# Substitutions in an antibody Fv against an FeS cluster biogenesis domain

The target was an FeS cluster biogenesis domain-containing protein from Chloroflexota, possibly represented here by a single domain. Its site spanned a helical face, neighbouring strands and loops, with hydrophobic side chains lying among charged ones.

Target sequence: MNLTVTDIAQQRLSSLIGERAAETGQAIRVFIAEGGCGCSGPRFGMGLDEAREDDAVMEFGVLKFVVDPASAPVLSDASIDYIEDVMQQGFQITAPNAQSGGGGCACGGGAH

Starting Fv: VH: QVQLVQSGAEVKKPGASVKVSCKASGYNFTDFVYHWVRQAPGQGLEWMGEINLPMNEINYNEKFKSRVTMTRDTSTSTVYMELSSLRSEDTAVYYCARSIFREALELWGQGTTVTVSS VL: DIQMTQSPSSLSASVGDRVTITCRASQGIYSKLAWYQQKPGKAPKLLIYSASHLETGVPSRFSGSGSGTDFTFTISSLQPEDIATYYCQQYRELPLTFGQGTKLEIK

Predicted starting complex, target first:
Amino acid sequence: MNLTVTDIAQQRLSSLIGERAAETGQAIRVFIAEGGCGCSGPRFGMGLDEAREDDAVMEFGVLKFVVDPASAPVLSDASIDYIEDVMQQGFQITAPNAQSGGGGCACGGGAH
Amino acid sequence: QVQLVQSGAEVKKPGASVKVSCKASGYNFTDFVYHWVRQAPGQGLEWMGEINLPMNEINYNEKFKSRVTMTRDTSTSTVYMELSSLRSEDTAVYYCARSIFREALELWGQGTTVTVSS
Amino acid sequence: DIQMTQSPSSLSASVGDRVTITCRASQGIYSKLAWYQQKPGKAPKLLIYSASHLETGVPSRFSGSGSGTDFTFTISSLQPEDIATYYCQQYRELPLTFGQGTKLEIK
């Protein structure tokens, strides 16, 4: 399981949830969101969670990320970036192993 | 100051539509998920859907999916909820609230009363 | 959908009493549970998140515990200003769902 989190994404996440994560000892869980088989592939979400024994764990500075075993194949080699575009701002999770050609759904169910 | 301020009370007839606004101030609007929750008189809280700005996604409760539309205007830091084909049972207070990703609803608007009557 | 069931639906207690409200989820939600206070005519206010963590500025007489399906909310010493309806809410999955509420009154 290999996850990339860009410097700008790390800074934004630290400012948004870093204090709460430090206070609770929780990690950032990256998961497959409900209805995660849109026309462009699975949808992803983030939230705070306790690390579980079988999670994949990755650290970026003070941030700790967790992915459950069911989601790990879909999120393998994923990247988390923060994008500022003319009319769009937000986190972008790109998962090269999540896409199946032409609007097919290849979602794995992940617990979160 | 960090706050969500909603548009004023509405009175509508059955079959009409209502569009409620929720303006964010005091923080970076695009970093949060905005939820709509309604409460009929004397009743509990019912989640209607969310507009997830960080992930650029919208999710509706299936109960409302055919009648609800949620939108945003980043230039005014405002989210909107429009409910169409109104019925008397849509009479409720409509709240906007925000969360950071999949988390609790930490900040709430003051609520907007929508009354649907003949 | 995950159903949230609160007990009791209402209760009366005296100032200084210990008050306990329970919430049960129809399936496991880990610790992804919040408690809200709603005073008459006001929006809900977040008190507790992640089942047991107090939101900033919330008095320490409020507490929460539990994980999985069974959760407890406690006011250690009831104050007059605690008259409200209390809601639990799961955020493990969409749709987000609330308990039916517990109306708390002072004797």

All structures and effects on binding were computed rather than measured. Numbering is sequential along each chain; binder residues carry VH or VL, and unprefixed residues are the target's. Each mutant was built on the running best and compared with it.

## VH N to L at position 28; VL R to Y at position 92

In this binder, the pair was not predicted to alter binding, and it was not kept. VH position 28 remained at the fringe near R12. VL Y92 preserved the arginine's packing and backbone hydrogen bond with H112 and also reached A111.

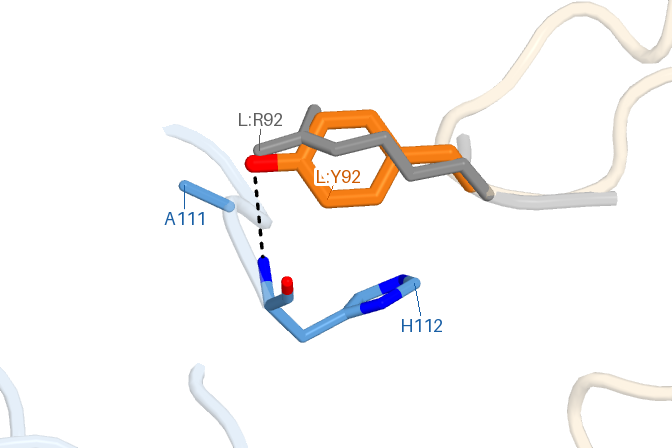
VL R to Y at position 92 beside A111 and H112, with old side chains gray, new ones orange and target residues blue. Each close-up shows one of several predicted models, with close polar atoms joined by dashes; the description keeps to bonds found in a majority of the models.

## VH T to Y at position 30 and D to G at 31; VL Y to W at 30

When binding was modelled, this mutant bound far less strongly than the running best. VH G31 gave up the aspartate's salt bridge with R12, hydrogen bond to Y82 and packing on L16, a plausible cause. VH Y30 replaced a hydrogen bond to Q89 with packing, while VL W30 still lay against R52.

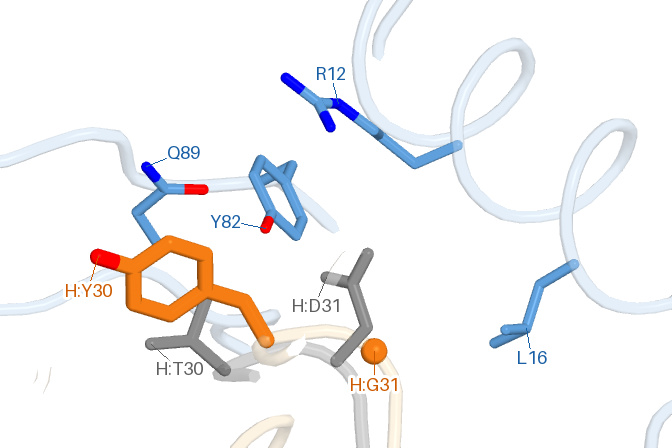
VH T to Y at position 30 and D to G at 31, with R12, L16, Y82 and Q89.

## VH E to D at position 103; VL E to S at position 93

These substitutions were predicted to leave the binder better able to bind, and both were carried forward. VH E103 had packed on L48 and hydrogen-bonded to its backbone; the shorter aspartate instead paired with R20, taking over from VH E106. VL S93 removed a negative charge from beside E34. Either change may have helped, although VL K32 now sat near the like charges of R29 and R52.

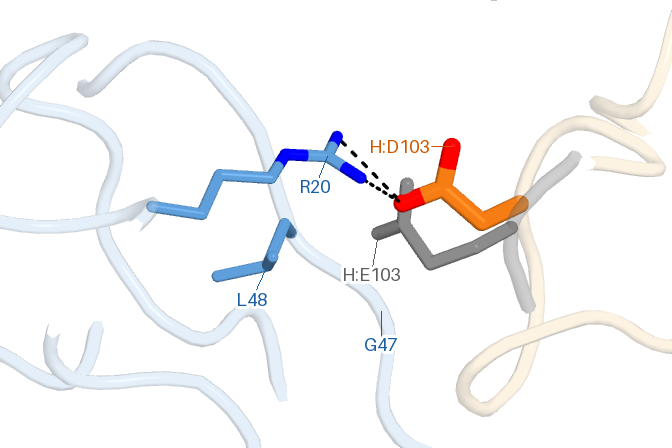
VH E to D at position 103, with R20, G47 and L48.

## VH F to M at position 101 and R to G at 102

Predicted affinity was essentially unchanged, and the running best stood. VH F101 had packed against L13, L16, M46 and F91; methionine retained only M46. VH G102 lost the arginine's contacts with F31, E34 and the M46 backbone. New hydrogen bonds from the VH M101 backbone and VL K32 to the L48 backbone may have compensated.

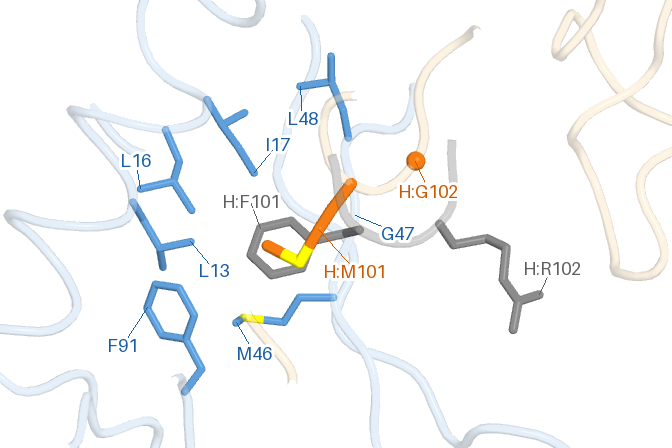
VH F to M at position 101 and R to G at 102, with L13, L16, M46, G47, L48 and F91.

## VH E to W at position 57; VL Y to E at position 49

The substitutions reduced predicted affinity. VH W57 spread across A33, R43, F44 and G45 but forfeited the salt bridge with R43. VL E49 exchanged aromatic packing on R20 for a salt bridge. Broader contact and a new charge pair thus brought no net benefit.

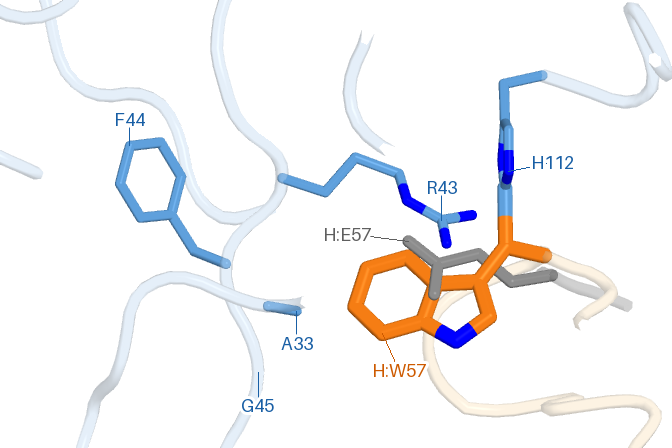
VH E to W at position 57, with A33, R43, F44 and G45.

## VH D to V at position 31, N to T at 56 and D to Y at 103

The expected effect on affinity was detrimental. VH V31 packed on L16 and Y82 but could not pair with R12, and VH T56 lost the asparagine's hydrogen bond to the Q89 backbone. VH Y103 traded its salt bridge with R20 for packing on R20 and L48 and a hydrogen bond to Q26. The lost polar contacts probably outweighed these gains.

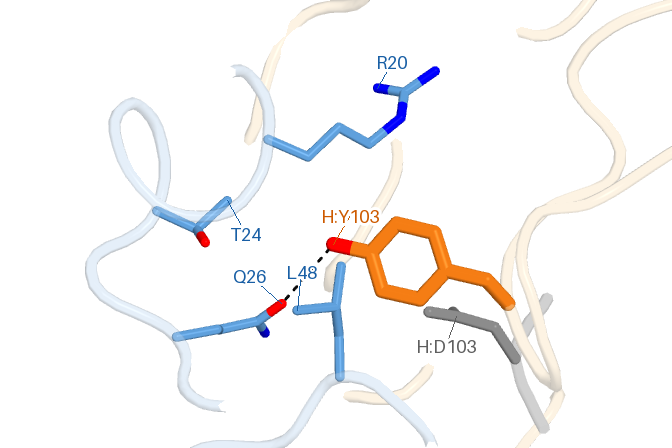
VH D to Y at position 103, with R20, T24, Q26 and L48.

## VH M to Y at position 55 and R to V at 102

In the model, this pair sharply reduced binding. VH Y55 packed on I93 as methionine had, but its neighbours VH P54 and VH N56 lost contacts with F91 and Q89, suggesting a disturbed loop. VH V102 kept the F31 packing and M46 backbone bond without the salt bridge to E34.

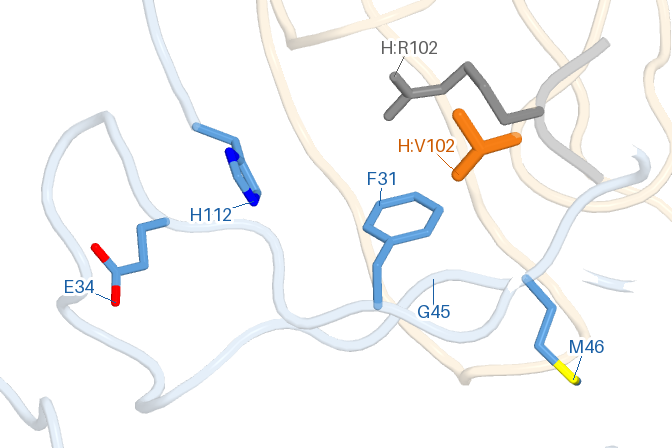
VH R to V at position 102, with F31, E34, G45 and M46.

## VH D to K at position 31 and F to M at 32

This mutant was predicted to bind less strongly than the running best. Both positions still packed on L16, but VH K31 put a positive charge beside R12, where aspartate had formed a salt bridge. Repulsion was the likely explanation.

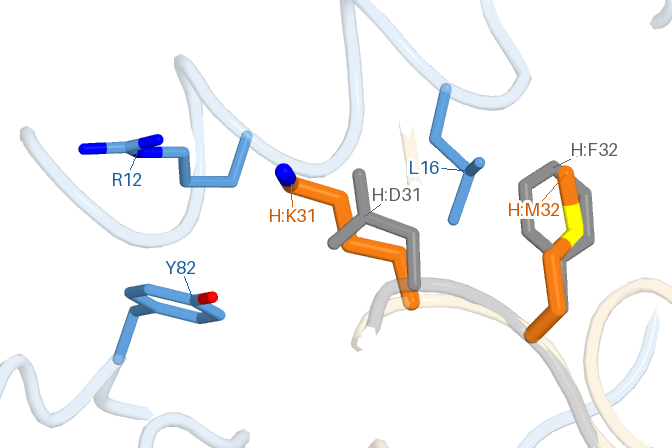
VH D to K at position 31 and F to M at 32, with R12, L16 and Y82.

## VH E to R at position 57 and R to W at 102

The pair was expected to leave the binder much less able to bind. VH R57 gained a hydrogen bond to the F44 backbone but faced R43 with a like charge. VH W102 packed on F31 and G47, losing the E34 salt bridge and M46 backbone bond. Both changes plausibly worsened the charge match.

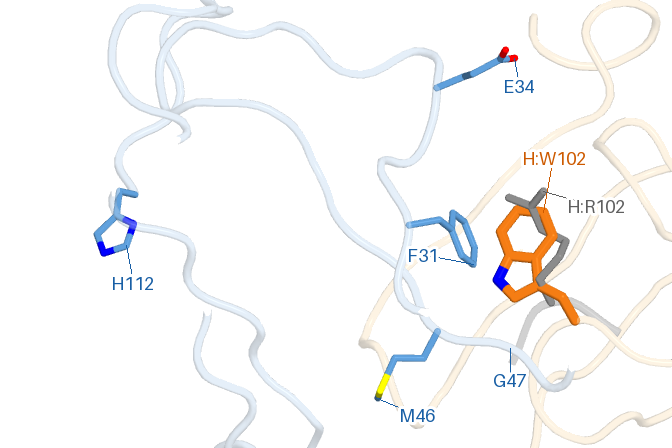
VH R to W at position 102, with F31, E34, M46 and G47.

## VH F to S at position 32; VL L to F at position 94

Computed affinity turned out much lower. The small, polar VH S32 no longer reached L16. VL F94 kept a backbone hydrogen bond to E34 but lacked the leucine's packing there. Lost packing on either chain could have been responsible.

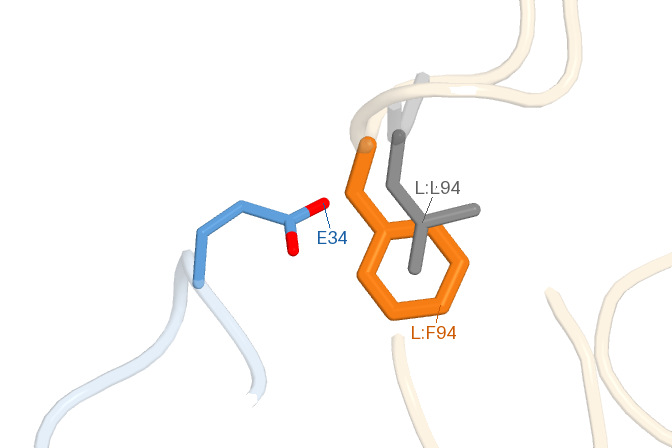
VL L to F at position 94, beside E34.

## VH F to M at position 101; VL H to D at position 53

These substitutions greatly reduced predicted affinity. VH M101 contacted M46 and G47 but left L13, L16 and F91, this time without a backbone bond to L48. VL D53 lost the histidine's packing on T24 and hydrogen bond to E50, an acidic residue that aspartate would suit poorly.

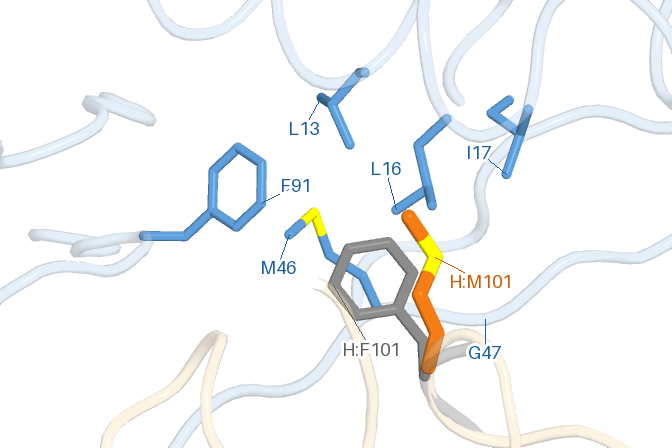
VH F to M at position 101, with L13, L16, I17, M46, G47 and F91.

## VH F to M at position 101 and R to S at 102; VL R to D at 92

The predicted effect on affinity was unfavorable. VH M101 lay against I28, M46 and G47, away from L13, L16 and F91. VH S102 kept only the M46 backbone bond, and VL D92 let go of H112. The L48 bonds seen with VH G102 did not appear, which may explain the difference.

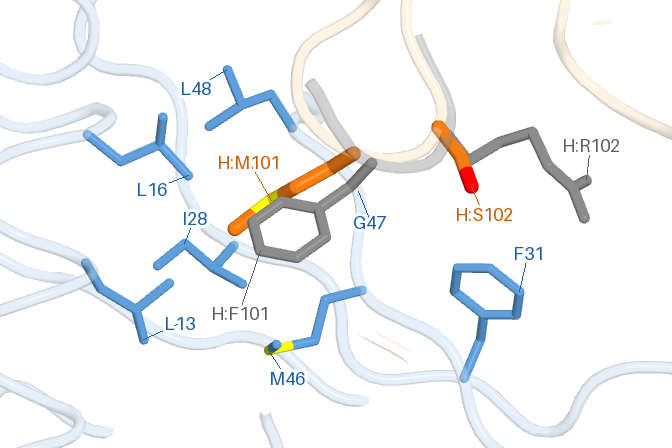
VH F to M at position 101 and R to S at 102, with L13, L16, I28, F31, M46 and L48.

## VL Y to L at position 30, Y to L at 49 and S to T at 50

Together, these were predicted to weaken binding greatly. The tyrosines at VL positions 30 and 49 had packed on R52 and R20, respectively, which the leucines scarcely reached. Aromatic rings lie well against arginine, so their removal probably mattered. VL T50 kept the hydrogen bond to Q26, but VL H53 lost its bond to E50.

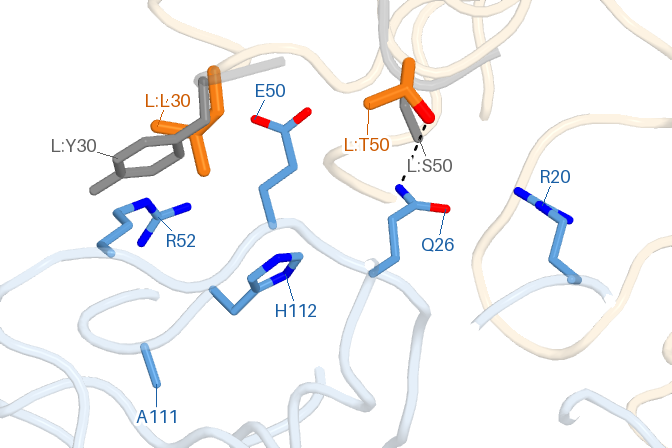
VL S to T at position 50 and Y to L at 30, with R20, Q26, E50 and R52.

## VH T to I at position 30 and E to Q at 57; VL R to D at 92

This mutant bound more strongly than the running best in the model, and all three substitutions were carried forward. VH I30 packed on Q89, which threonine had by then only grazed. VH Q57 still packed on R43 and exchanged the salt bridge for a hydrogen bond to the F44 backbone, as an uncharged amide can without repelling R43. VL D92 lost contact with H112. Individual contributions were not resolved.

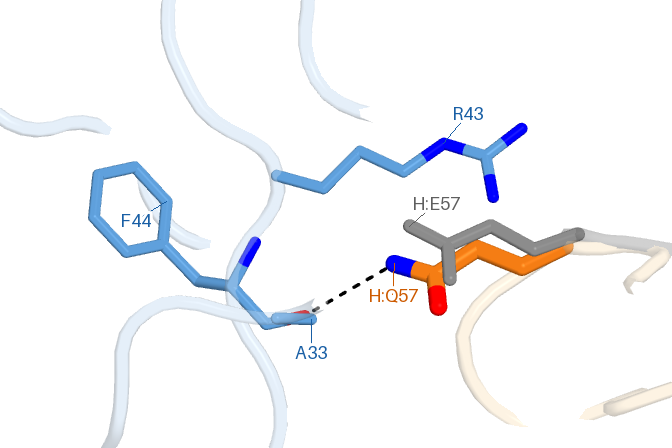
VH E to Q at position 57, with A33, R43 and F44.

## VH I to L at position 58; VL Y to H at position 30

The pair was expected to leave the binder about as able to bind, and was not kept. VH position 58 stayed peripheral. VL H30 packed on R52 and added a hydrogen bond, suggesting that a smaller polar ring could substitute for tyrosine.

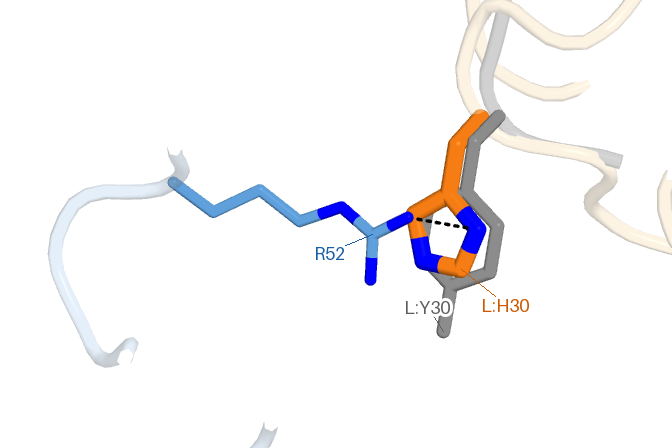
VL Y to H at position 30, beside R52.

## VH F to P at position 101; VL Y to A at position 30

Predicted affinity fell. VH P101 made only glancing contacts, and neighbouring VH R102 lost its bonds to E34 and M46, perhaps because proline constrained the loop. VL A30 no longer reached R52.

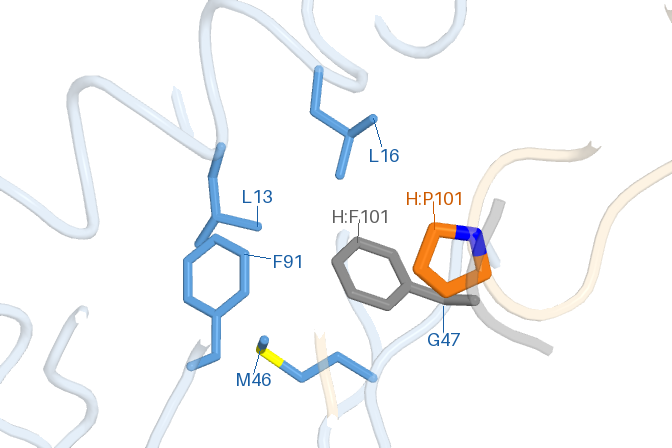
VH F to P at position 101, with L13, L16, M46, G47 and F91.

## VH L to V at position 53 and F to L at 101; VL S to Y at 93

The substitutions were roughly neutral for predicted affinity and were not retained. VH position 53 remained marginal near Q89. VH L101 packed only on M46, while VL Y93 gained packing on E34, possibly offsetting the loss of the phenylalanine.

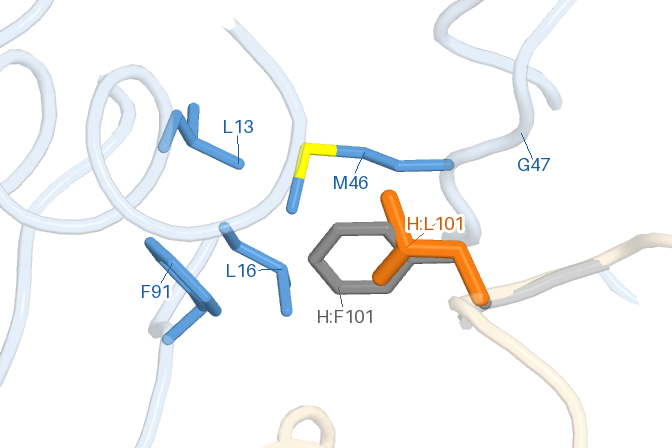
VH F to L at position 101, with L13, L16, M46, G47 and F91.

## VH D to L at position 31; VL S to K at position 50

The computed effect on affinity was strongly detrimental. VH L31 packed on L16 and Y82 but lost the R12 salt bridge. VL K50 exchanged the serine's hydrogen bond to Q26 for packing, a bond to the T24 backbone and a salt bridge with E50. Loss of the aspartate was again a likely cause, though it was never tested alone.

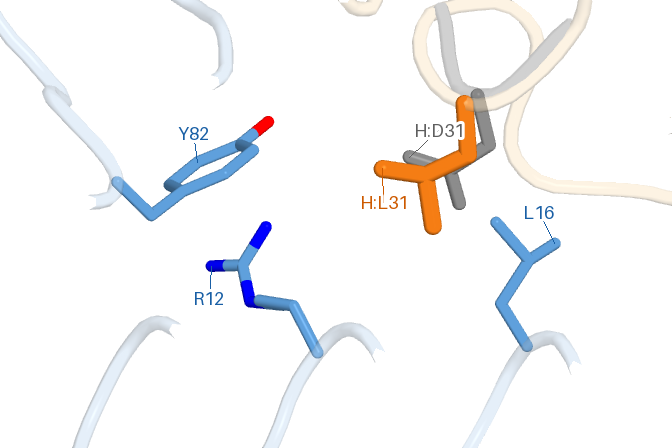
VH D to L at position 31, with R12, L16 and Y82.

## Final design

The best design carried VH T to I at position 30, E to Q at 57 and E to D at 103, with VL R to D at 92 and E to S at 93. It was predicted to bind far better than the starting Fv, through a confidently modelled interface.

Final Fv: VH: QVQLVQSGAEVKKPGASVKVSCKASGYNFIDFVYHWVRQAPGQGLEWMGEINLPMNQINYNEKFKSRVTMTRDTSTSTVYMELSSLRSEDTAVYYCARSIFRDALELWGQGTTVTVSS VL: DIQMTQSPSSLSASVGDRVTITCRASQGIYSKLAWYQQKPGKAPKLLIYSASHLETGVPSRFSGSGSGTDFTFTISSLQPEDIATYYCQQYDSLPLTFGQGTKLEIK

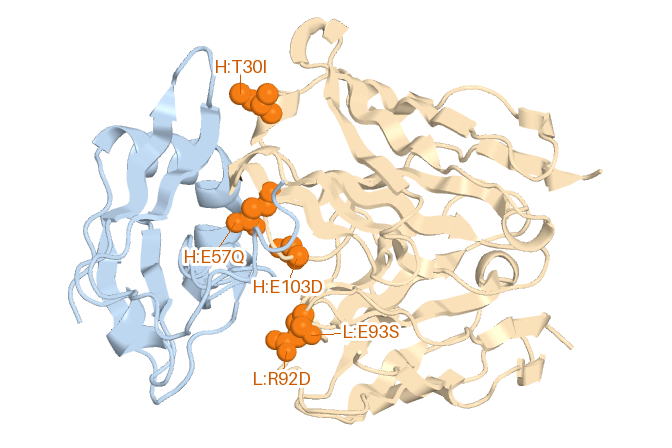
The final complex, with the target pale blue, the binder pale orange and side chains differing from the start as orange spheres.

## What the predictions favored

Because substitutions came in groups, these preferences were inferences. The most consistent was aspartate at VH position 31 opposite R12: every mutant replacing it fared worse. Aspartate at VH position 103 likewise suited R20. In the centre, VH F101 covered L13, L16, M46 and F91, while VH R102 packed on F31 and paired with E34. Replacing either was at best neutral, and only alongside new contacts.

Around this core, the predictions favored isoleucine at VH position 30 against Q89, glutamine at VH 57 beside R43 and F44, and phenylalanine at VH 32 against L16. They also favored keeping VH M55 on I93 and VH N56 at the Q89 backbone. On VL, they favored tyrosine or histidine at 30 against R52, tyrosine at 49 against R20, serine at 50 by Q26, histidine at 53 by E50, and an uncharged residue at 93 and leucine at 94 beside E34.

The features to avoid were positive charges facing R12 or R43, acids near E34 or E50, proline at VH position 101, and extra bulk gained at the cost of established polar contacts.